User: The target is a SWIM zinc finger family protein from the DPANN group.

Target sequence: MNIKKENEHYKVESMSKKGTFYTVDAIKKTCSCPGYLFYARRKGDVCKHVKAVFEYIANLEYNTKDVAKKDASPIKNKKNSDGKKTKKEKEITEEDILNYIRKNNEVDAIELIEKYNEEILNRMIRQGTLIEIKGKIKII

Starting minibinder: SREMREFLAFIQPGMVEVWDMMRRQGKTLIEIRSYAMDFVENFVDGPDDKREVARFIDDMLRRHAN

Structure prediction before any mutation:
């Protein structure tokens, strides 16, 4: 589990979404991940990310030299993004999305995510081409 | 199943709180859904259960689209 300390908090990388980090407060024993916020918090429990941070801290204080584990450690997956073939899923262009919305004036956001790539939709919103209001997407 | 219904009822209050918080932070529904689907991928086991929790999340998002 990839962990980085930033000031008074710890950043822990998501196992399913590489490049996404959750924030752990080791003092309050909280995490910004959905496993904590949807589930563990209500049970008065900690999530796996908080537990991992506790182990990380303990290992730093006790065995700083023992961090040198075997190379080929499980962390390798990150570099192994070996570009399995980015098969063309993006046959849908921004213009296709615009044409769909033009026919309907506004469209349910979840419907659009089911039809189109969410990364493209987020980019179009960030650029000011689309706006999301109360779950509906429309052209600005 | 009864167990799935109880699980969904258990996580629902936390999801609503997080939806409201993320909206106050200016997040779009698309960003909120992306966050919530990480729960499915990392904390729900089995393809059938993942599908059912994902459907529940989408239903919740439509009800709380404000």
């Amino acid at each position: 589990m990839n962990i980085k300390k930033e000031n008074e908090h710890y950043k822990v990388e998501s196992m399913s979404k590489k490049g996404t980090f959750y924030t752990v407060d080791a003092i309050k024993k909280t995490c910004s991940c959905p496993g904590y916020l949807f589930y563990a918090r209500r049970k008065g429990d900690v999530c796996k990310h908080v537990k991992a941070v506790f182990e990380y801290i303990a290992n730093l204080e006790y065995n700083t030299k023992d961090v040198a584990k075997k190379d080929a450690s499980p962390i390798k997956n990150k570099k192994n993004s070996d570009g399995k073939k980015t098969k063309k899923e993006k046959e849908i262009t921004e213009e296709d999305i615009l044409n769909y919305i033009r026919k309907n004036n506004e469209v349910d956001a979840i419907e659009l995510i089911e039809k189109y790539n969410e990364e493209i939709l987020n980019r179009m919103i960030r650029q000011g081409t689309l706006i999301e209001i109360k779950g509906k997407i429309k052209i600005i | 199943s009864r167990e799935m219904r109880e699980f969904l009822a258990f996580i629902q209050p936390g999801m609503v709180e997080v939806w409201d918080m993320m909206r106050r932070q200016g997040k779009t529904l698309i960003e909120i859904r992306s966050y919530a689907m990480d729960f499915v991928e990392n904390f729900v086991d089995g393809p059938d259960d993942k599908r059912e929790v994902a459907r529940f999340i989408d239903d919740m998002l439509r009800r709380h689209a404000n």

All structures and binding effects here are computed rather than measured.

The binder's Leu29, in helix 2, rests against target Ile110 and makes a backbone hydrogen bond to target Glu132. Is Leu29Lys tolerated without loss of affinity?

Advisor: No, predicted affinity drops. Lysine finds no steady partner, and binder Arg23 loses its salt bridge to target Glu132, among other losses. A charged side chain probably suits the greasy Ile110 poorly.

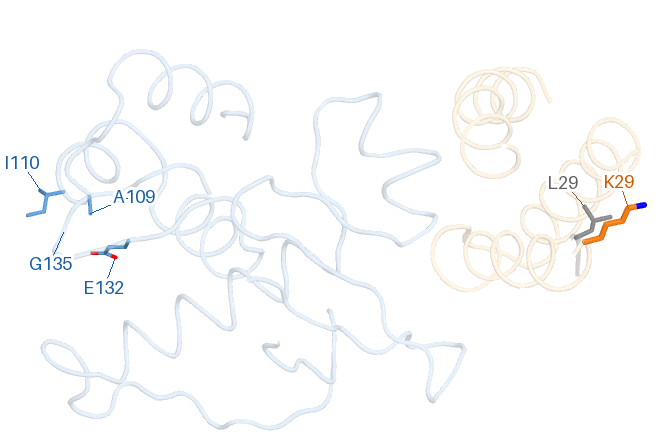
Leu29Lys near target Ile110 and Glu132, with the old side chain gray, the new one orange and target residues blue. In every panel, a dashed line is a polar contact in that particular model; the text goes by what most predictions agree on, which may be fewer bonds.

User: Binder Phe39, in helix 2, lies against target Pro34, Gly35, Phe38 and Tyr39. What would you expect Phe39Thr to do to binding?

Advisor: Probably weaken it greatly. No reliable bound arrangement emerges. Small, polar threonine presumably cannot cover the broad nonpolar patch that the ring did.

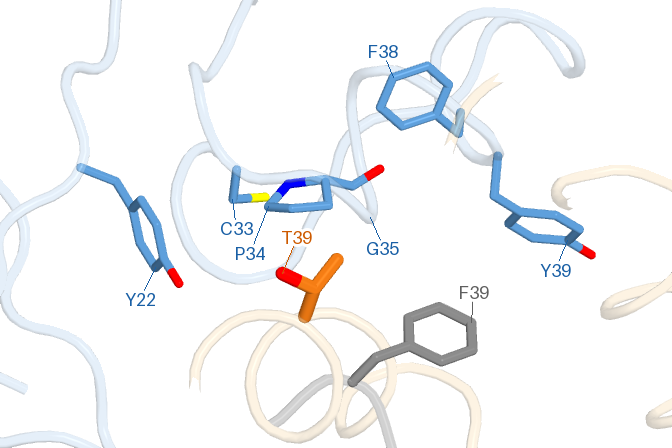
Phe39Thr with target Pro34, Gly35, Phe38 and Tyr39.

User: Binder Thr28, in the loop before helix 2, touches target Ile125. Claim: Thr28Arg binds better than the incumbent, the best design so far. Agree or disagree?

Advisor: Disagree; it is predicted to bind worse. Arginine settles on nothing, binder Leu29 leaves target Ile110, and the binder's salt bridges to target Glu132 and Asp108 disappear. The long, charged side chain may unsettle this whole region.

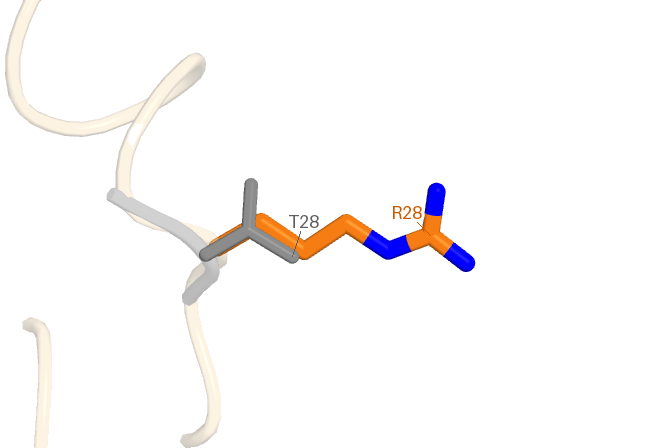
Thr28Arg, with the old binder laid onto the new pose and no target residue near enough to draw.

User: Binder Asp58, in helix 3, contacts target Ile110 and sits near the like-charged target Glu114. Tag Asp58Ile as better, worse or tie.

Advisor: Worse, by prediction. Isoleucine only grazes those residues, and binder Arg23 and Arg62 lose their salt bridges. The aspartate may help position nearby Arg62, which could outweigh its repulsion from the target.

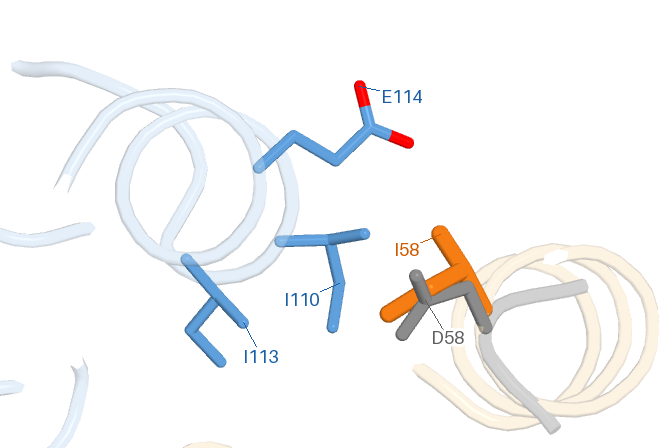
Asp58Ile with target Ile110, Ile113 and Glu114.

User: Binder Ile11, in helix 1, nestles against target Phe38 and Tyr39. Is Ile11Val tolerated?

Advisor: Yes, with predicted affinity about unchanged. Valine reaches both rings, so the extra methyl group seems dispensable. The incumbent stays, as in any tie.

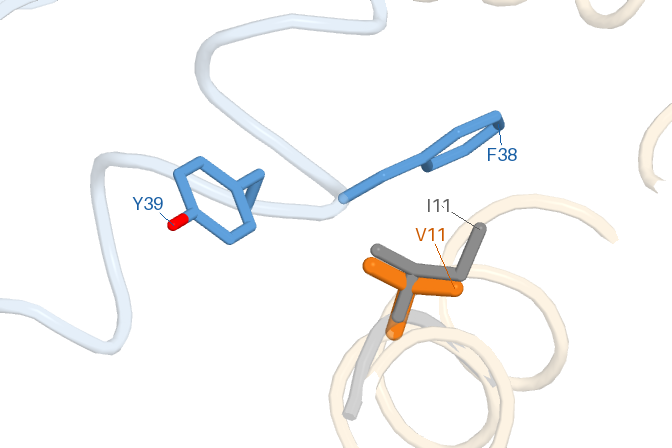
Ile11Val with target Phe38 and Tyr39.

User: Binder Tyr35, in helix 2, hydrogen bonds to the backbone of target Ser32 and Cys33 and packs against Cys33, Pro34 and Phe38. What should Tyr35Arg do?

Advisor: Probably weaken binding severely. The candidate has no convincing docked position. Arginine can donate hydrogen bonds, but likely cannot replace a rigid ring that both fills this site and aims a hydroxyl at the backbone.

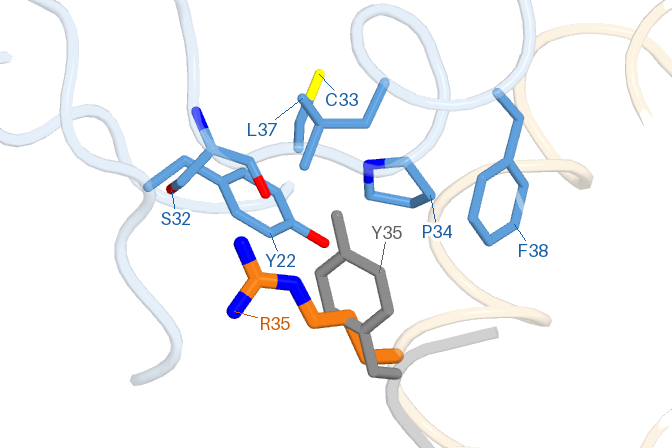
Tyr35Arg laid onto the earlier design's pose, with target Ser32, Cys33, Pro34 and Phe38.

User: Binder Phe43, in helix 2, touches target Gly35 and Lys48. Claim: Phe43Asn beats the incumbent.

Advisor: Agree, it is predicted to bind better and becomes the incumbent. Asparagine only brushes Gly35, but binder Asn42 now packs against target Lys48, and binder Thr28 against target Glu132. Removing the bulky ring may let its neighbors settle closer.

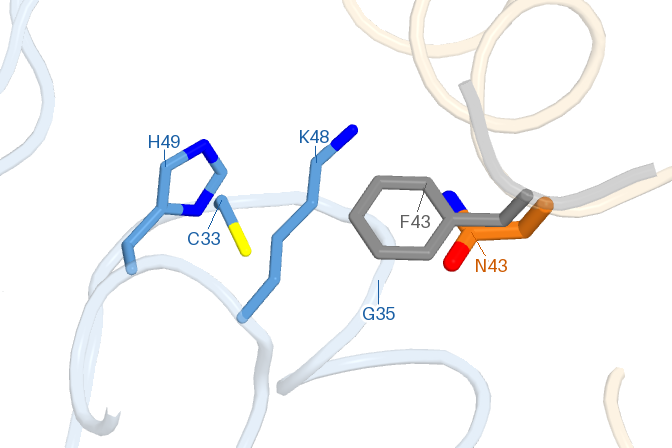
Phe43Asn with target Gly35 and Lys48.

User: Binder Glu41, in helix 2, leans on target Ser16. Which tag fits Glu41Gln: better, worse or tie?

Advisor: A predicted tie. Glutamine just skims Ser16, suggesting that neither the charge nor this contact contributes much.

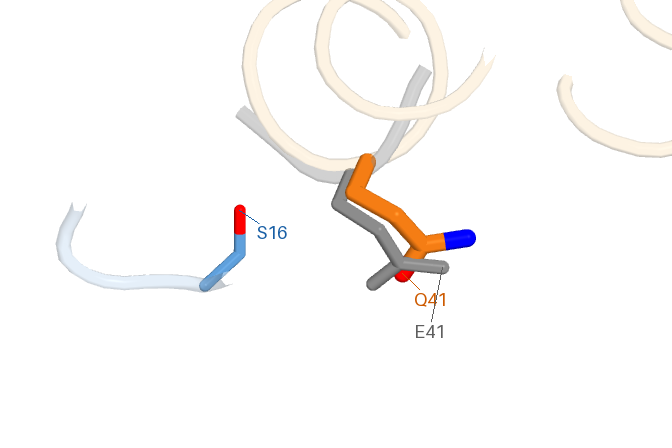
Glu41Gln with target Ser16.

User: Binder Asp38, in helix 2, hydrogen bonds to target Ser14, Ser16 and Tyr22 and touches Lys17. Does affinity survive Asp38Asn?

Advisor: Yes, modelled affinity holds roughly level. Asparagine keeps the bonds to Ser16 and Tyr22 and meets target Pro34, while binder Ser34 loses a backbone hydrogen bond with target Lys17. These hydroxyl partners apparently do not require a negative charge.

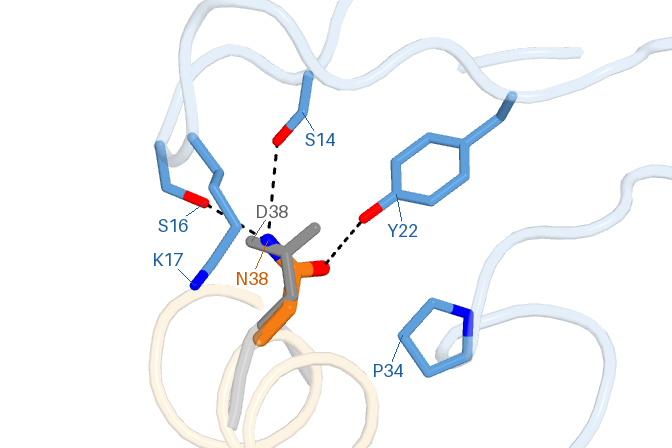
Asp38Asn with target Ser14, Ser16, Lys17 and Tyr22.

User: Binder Ile30, in helix 2, sits against target Ile113. What do you expect from Ile30Thr?

Advisor: Probably weaker binding. Threonine still reaches Ile113, but binder Arg23 and Arg62 lose their salt bridges, and binder Thr28 leaves target Glu132. A smaller, more polar residue may seat this end of the binder less firmly.

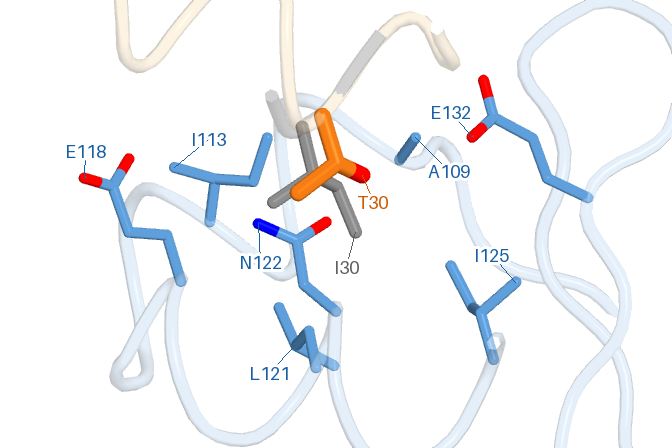
Ile30Thr with target Ile113, Leu121 and Ile125.

User: Back to binder Asp38, bonded to target Ser14, Ser16 and Tyr22. Claim: Asp38Glu is the better binder.

Advisor: Disagree; the prediction is about equal. Glutamate keeps the bonds to both serines and the contact with target Lys17, but not the bond to Tyr22. As with asparagine, retaining part of the network seems sufficient.

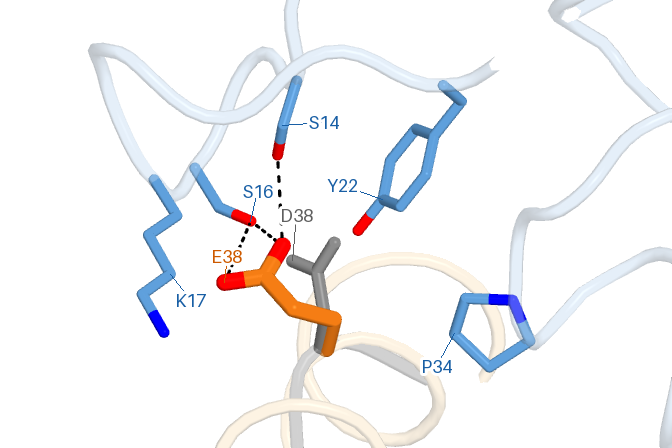
Asp38Glu with target Ser14, Ser16, Lys17 and Tyr22.

User: Binder Ala65, ending helix 3, grazes target Lys134 and Gly135. Is Ala65Leu better, worse or a tie?

Advisor: A tie, as computed. Leucine hardly engages them either, though binder Leu29 and Ile30 pick up target Gly135 and Ile137, respectively. The position seems too peripheral for extra bulk to pay.

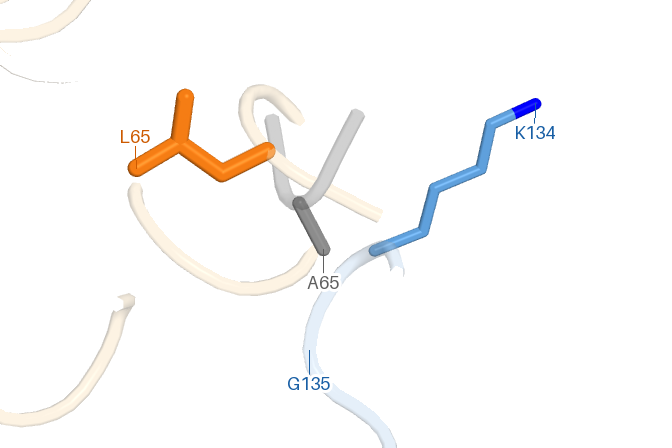
Ala65Leu with target Lys134 and Gly135.

User: Binder Ile11 still contacts target Phe38 and Tyr39. Is Ile11Val tolerated now that the binder carries Phe43Asn?

Advisor: Yes, predicted affinity is again essentially unchanged. Valine keeps both contacts, so either branched hydrophobic residue appears to serve.

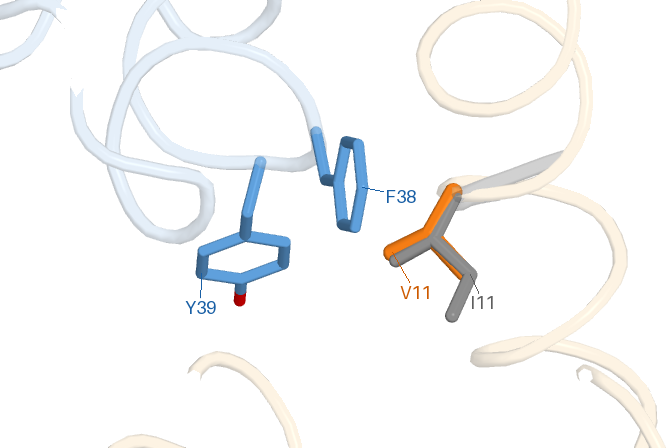
Ile11Val in the Phe43Asn binder, with target Phe38 and Tyr39.

User: Binder Trp19, in helix 1, rests on target Phe38. How would you expect Trp19Tyr to affect binding?

Advisor: Probably strengthen it, so this candidate takes over as incumbent. Tyrosine has no lasting target contact, while binder Leu29 gains target Gly135. The contacts do not really explain the gain; perhaps the smaller ring lets the binder's helices sit better.

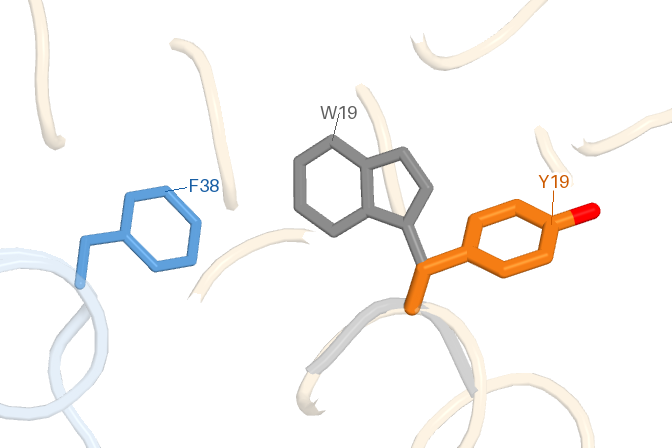
Trp19Tyr with target Phe38.

User: Binder Asn42, in helix 2, hydrogen bonds to target Ser16 and Lys48 and packs against the latter. Claim: Asn42Asp improves on the incumbent.

Advisor: Disagree; it is modelled as about equal. Aspartate forms a salt bridge with Lys48 but gives up the Ser16 bond, and the two changes plausibly cancel.

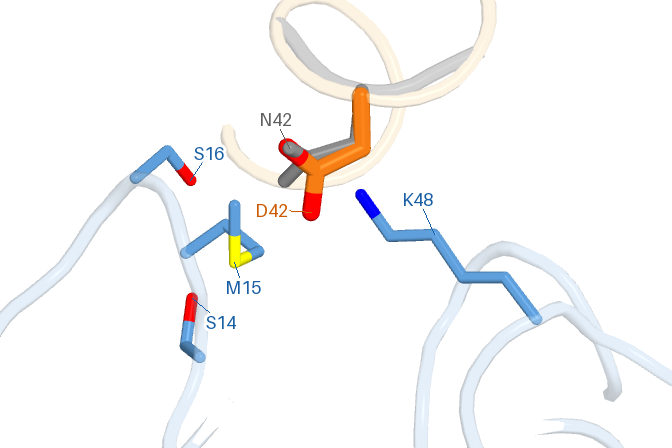
Asn42Asp with target Ser16 and Lys48.

User: Binder Phe39 still covers target Pro34, Gly35, Phe38 and Tyr39. Tag Phe39His as better, worse or tie.

Advisor: Far worse, in the prediction, with no trustworthy placement on the target. Histidine is aromatic, but smaller and more polar. Together with the threonine result, this suggests that the patch needs a large hydrophobic side chain, and that a ring alone is not enough.

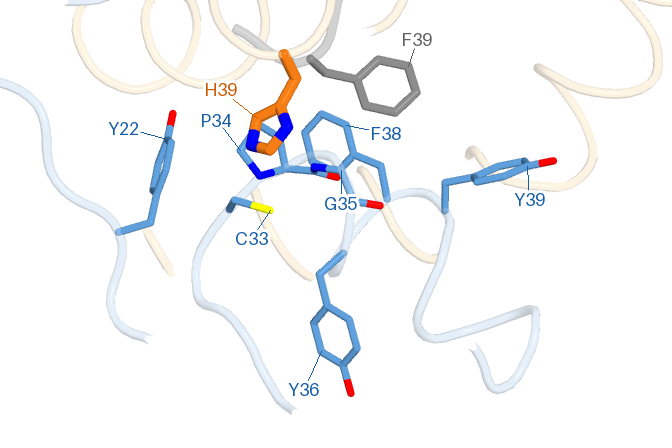
Phe39His laid onto the earlier design's pose, with target Pro34, Gly35, Phe38 and Tyr39.

User: Binder Ala36, in helix 2, touches target Phe38. Is Ala36Ser tolerated without losing affinity?

Advisor: Yes, and predicted affinity even improves, making this the incumbent. Serine stays small and keeps the Phe38 contact. No new interaction appears, so the contacts leave the gain unexplained.

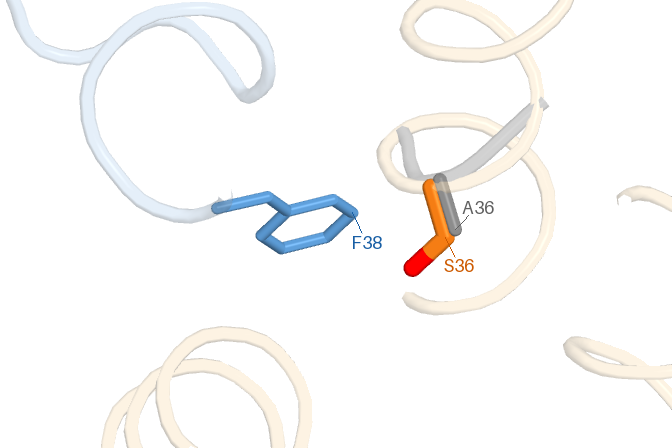
Ala36Ser with target Phe38.

User: Binder Gln12, in helix 1, has no regular contact with the target. What should Gln12Ala do to binding, if anything?

Advisor: Probably weaken it. Alanine has no steady partner either, so the cause is unclear and may lie within the binder's own fold.

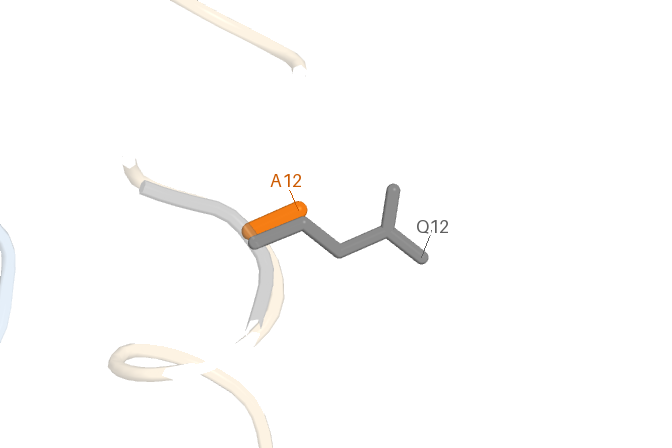
Gln12Ala, with no target residue near enough to draw.

User: Binder Asn42 remains bonded to target Ser16 and Lys48. Claim: with Ala36Ser in place, Asn42Asp binds better.

Advisor: Disagree; predicted binding is again about the same. The Lys48 salt bridge once more comes at the cost of the Ser16 bond, apparently an even trade.

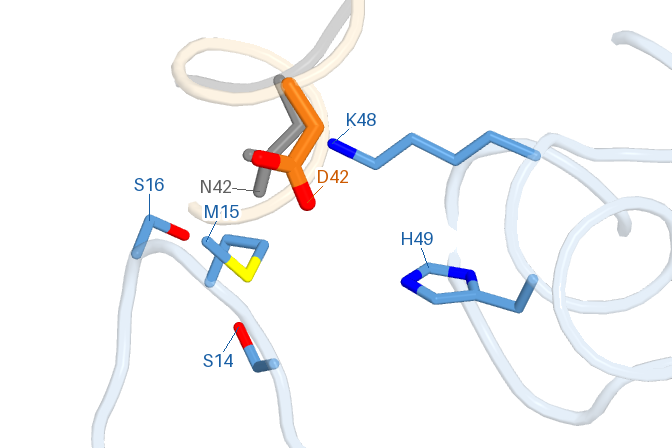
Asn42Asp in the Ala36Ser binder, with target Ser16 and Lys48.

User: Which design comes out best overall?

Advisor: The one carrying Trp19Tyr/Ala36Ser/Phe43Asn. It is predicted to bind far better than the starting design, with a confidently modelled interface.

Final sequence: SREMREFLAFIQPGMVEVYDMMRRQGKTLIEIRSYSMDFVENNVDGPDDKREVARFIDDMLRRHAN

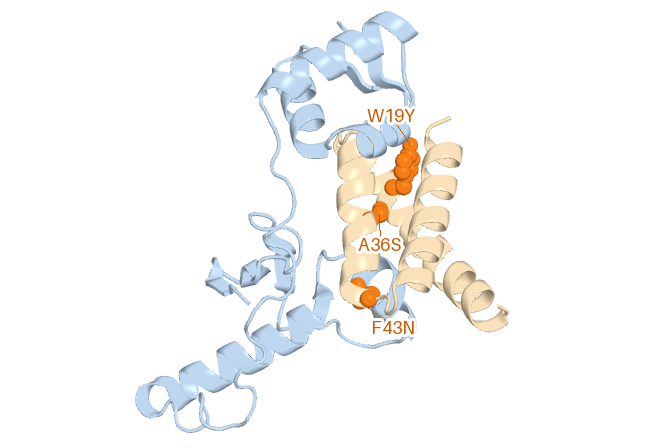
The whole final complex, with the target pale blue, the binder pale orange and side chains that differ from the start as orange spheres.

User: What does this target want from a binder?

Advisor: Above all, the predictions favor binder Tyr35 and Phe39 on the patch around target Pro34, Phe38 and Tyr39. Tyr35 supplies a ring and hydrogen bonds to the target's backbone, and Phe39 a broad hydrophobic face. Binder Phe7 and Phe10, both untested, also lie against target Tyr39, while position 11 takes isoleucine or valine.

At the second patch, around target Ile110, Ile113 and Ile125, they favor compact Thr28 and hydrophobic Leu29 and Ile30 in the binder. Salt bridges from binder Arg23 to target Glu132 and from binder Arg62 to target Asp108 flank this patch, and one or both vanish in several candidates predicted to be weaker.

The polar contacts are more forgiving: binder position 38 accepts aspartate, asparagine or glutamate, 41 glutamate or glutamine, and 42 asparagine or aspartate. The modelled gains come from smaller residues at 19 and 43 and serine at 36, none of which adds a target contact of its own.

The predictions argue against long positive side chains at binder positions 28, 29 and 35, smaller polar ones at 30 and 39, and replacing Asp58 with isoleucine or Gln12 with alanine.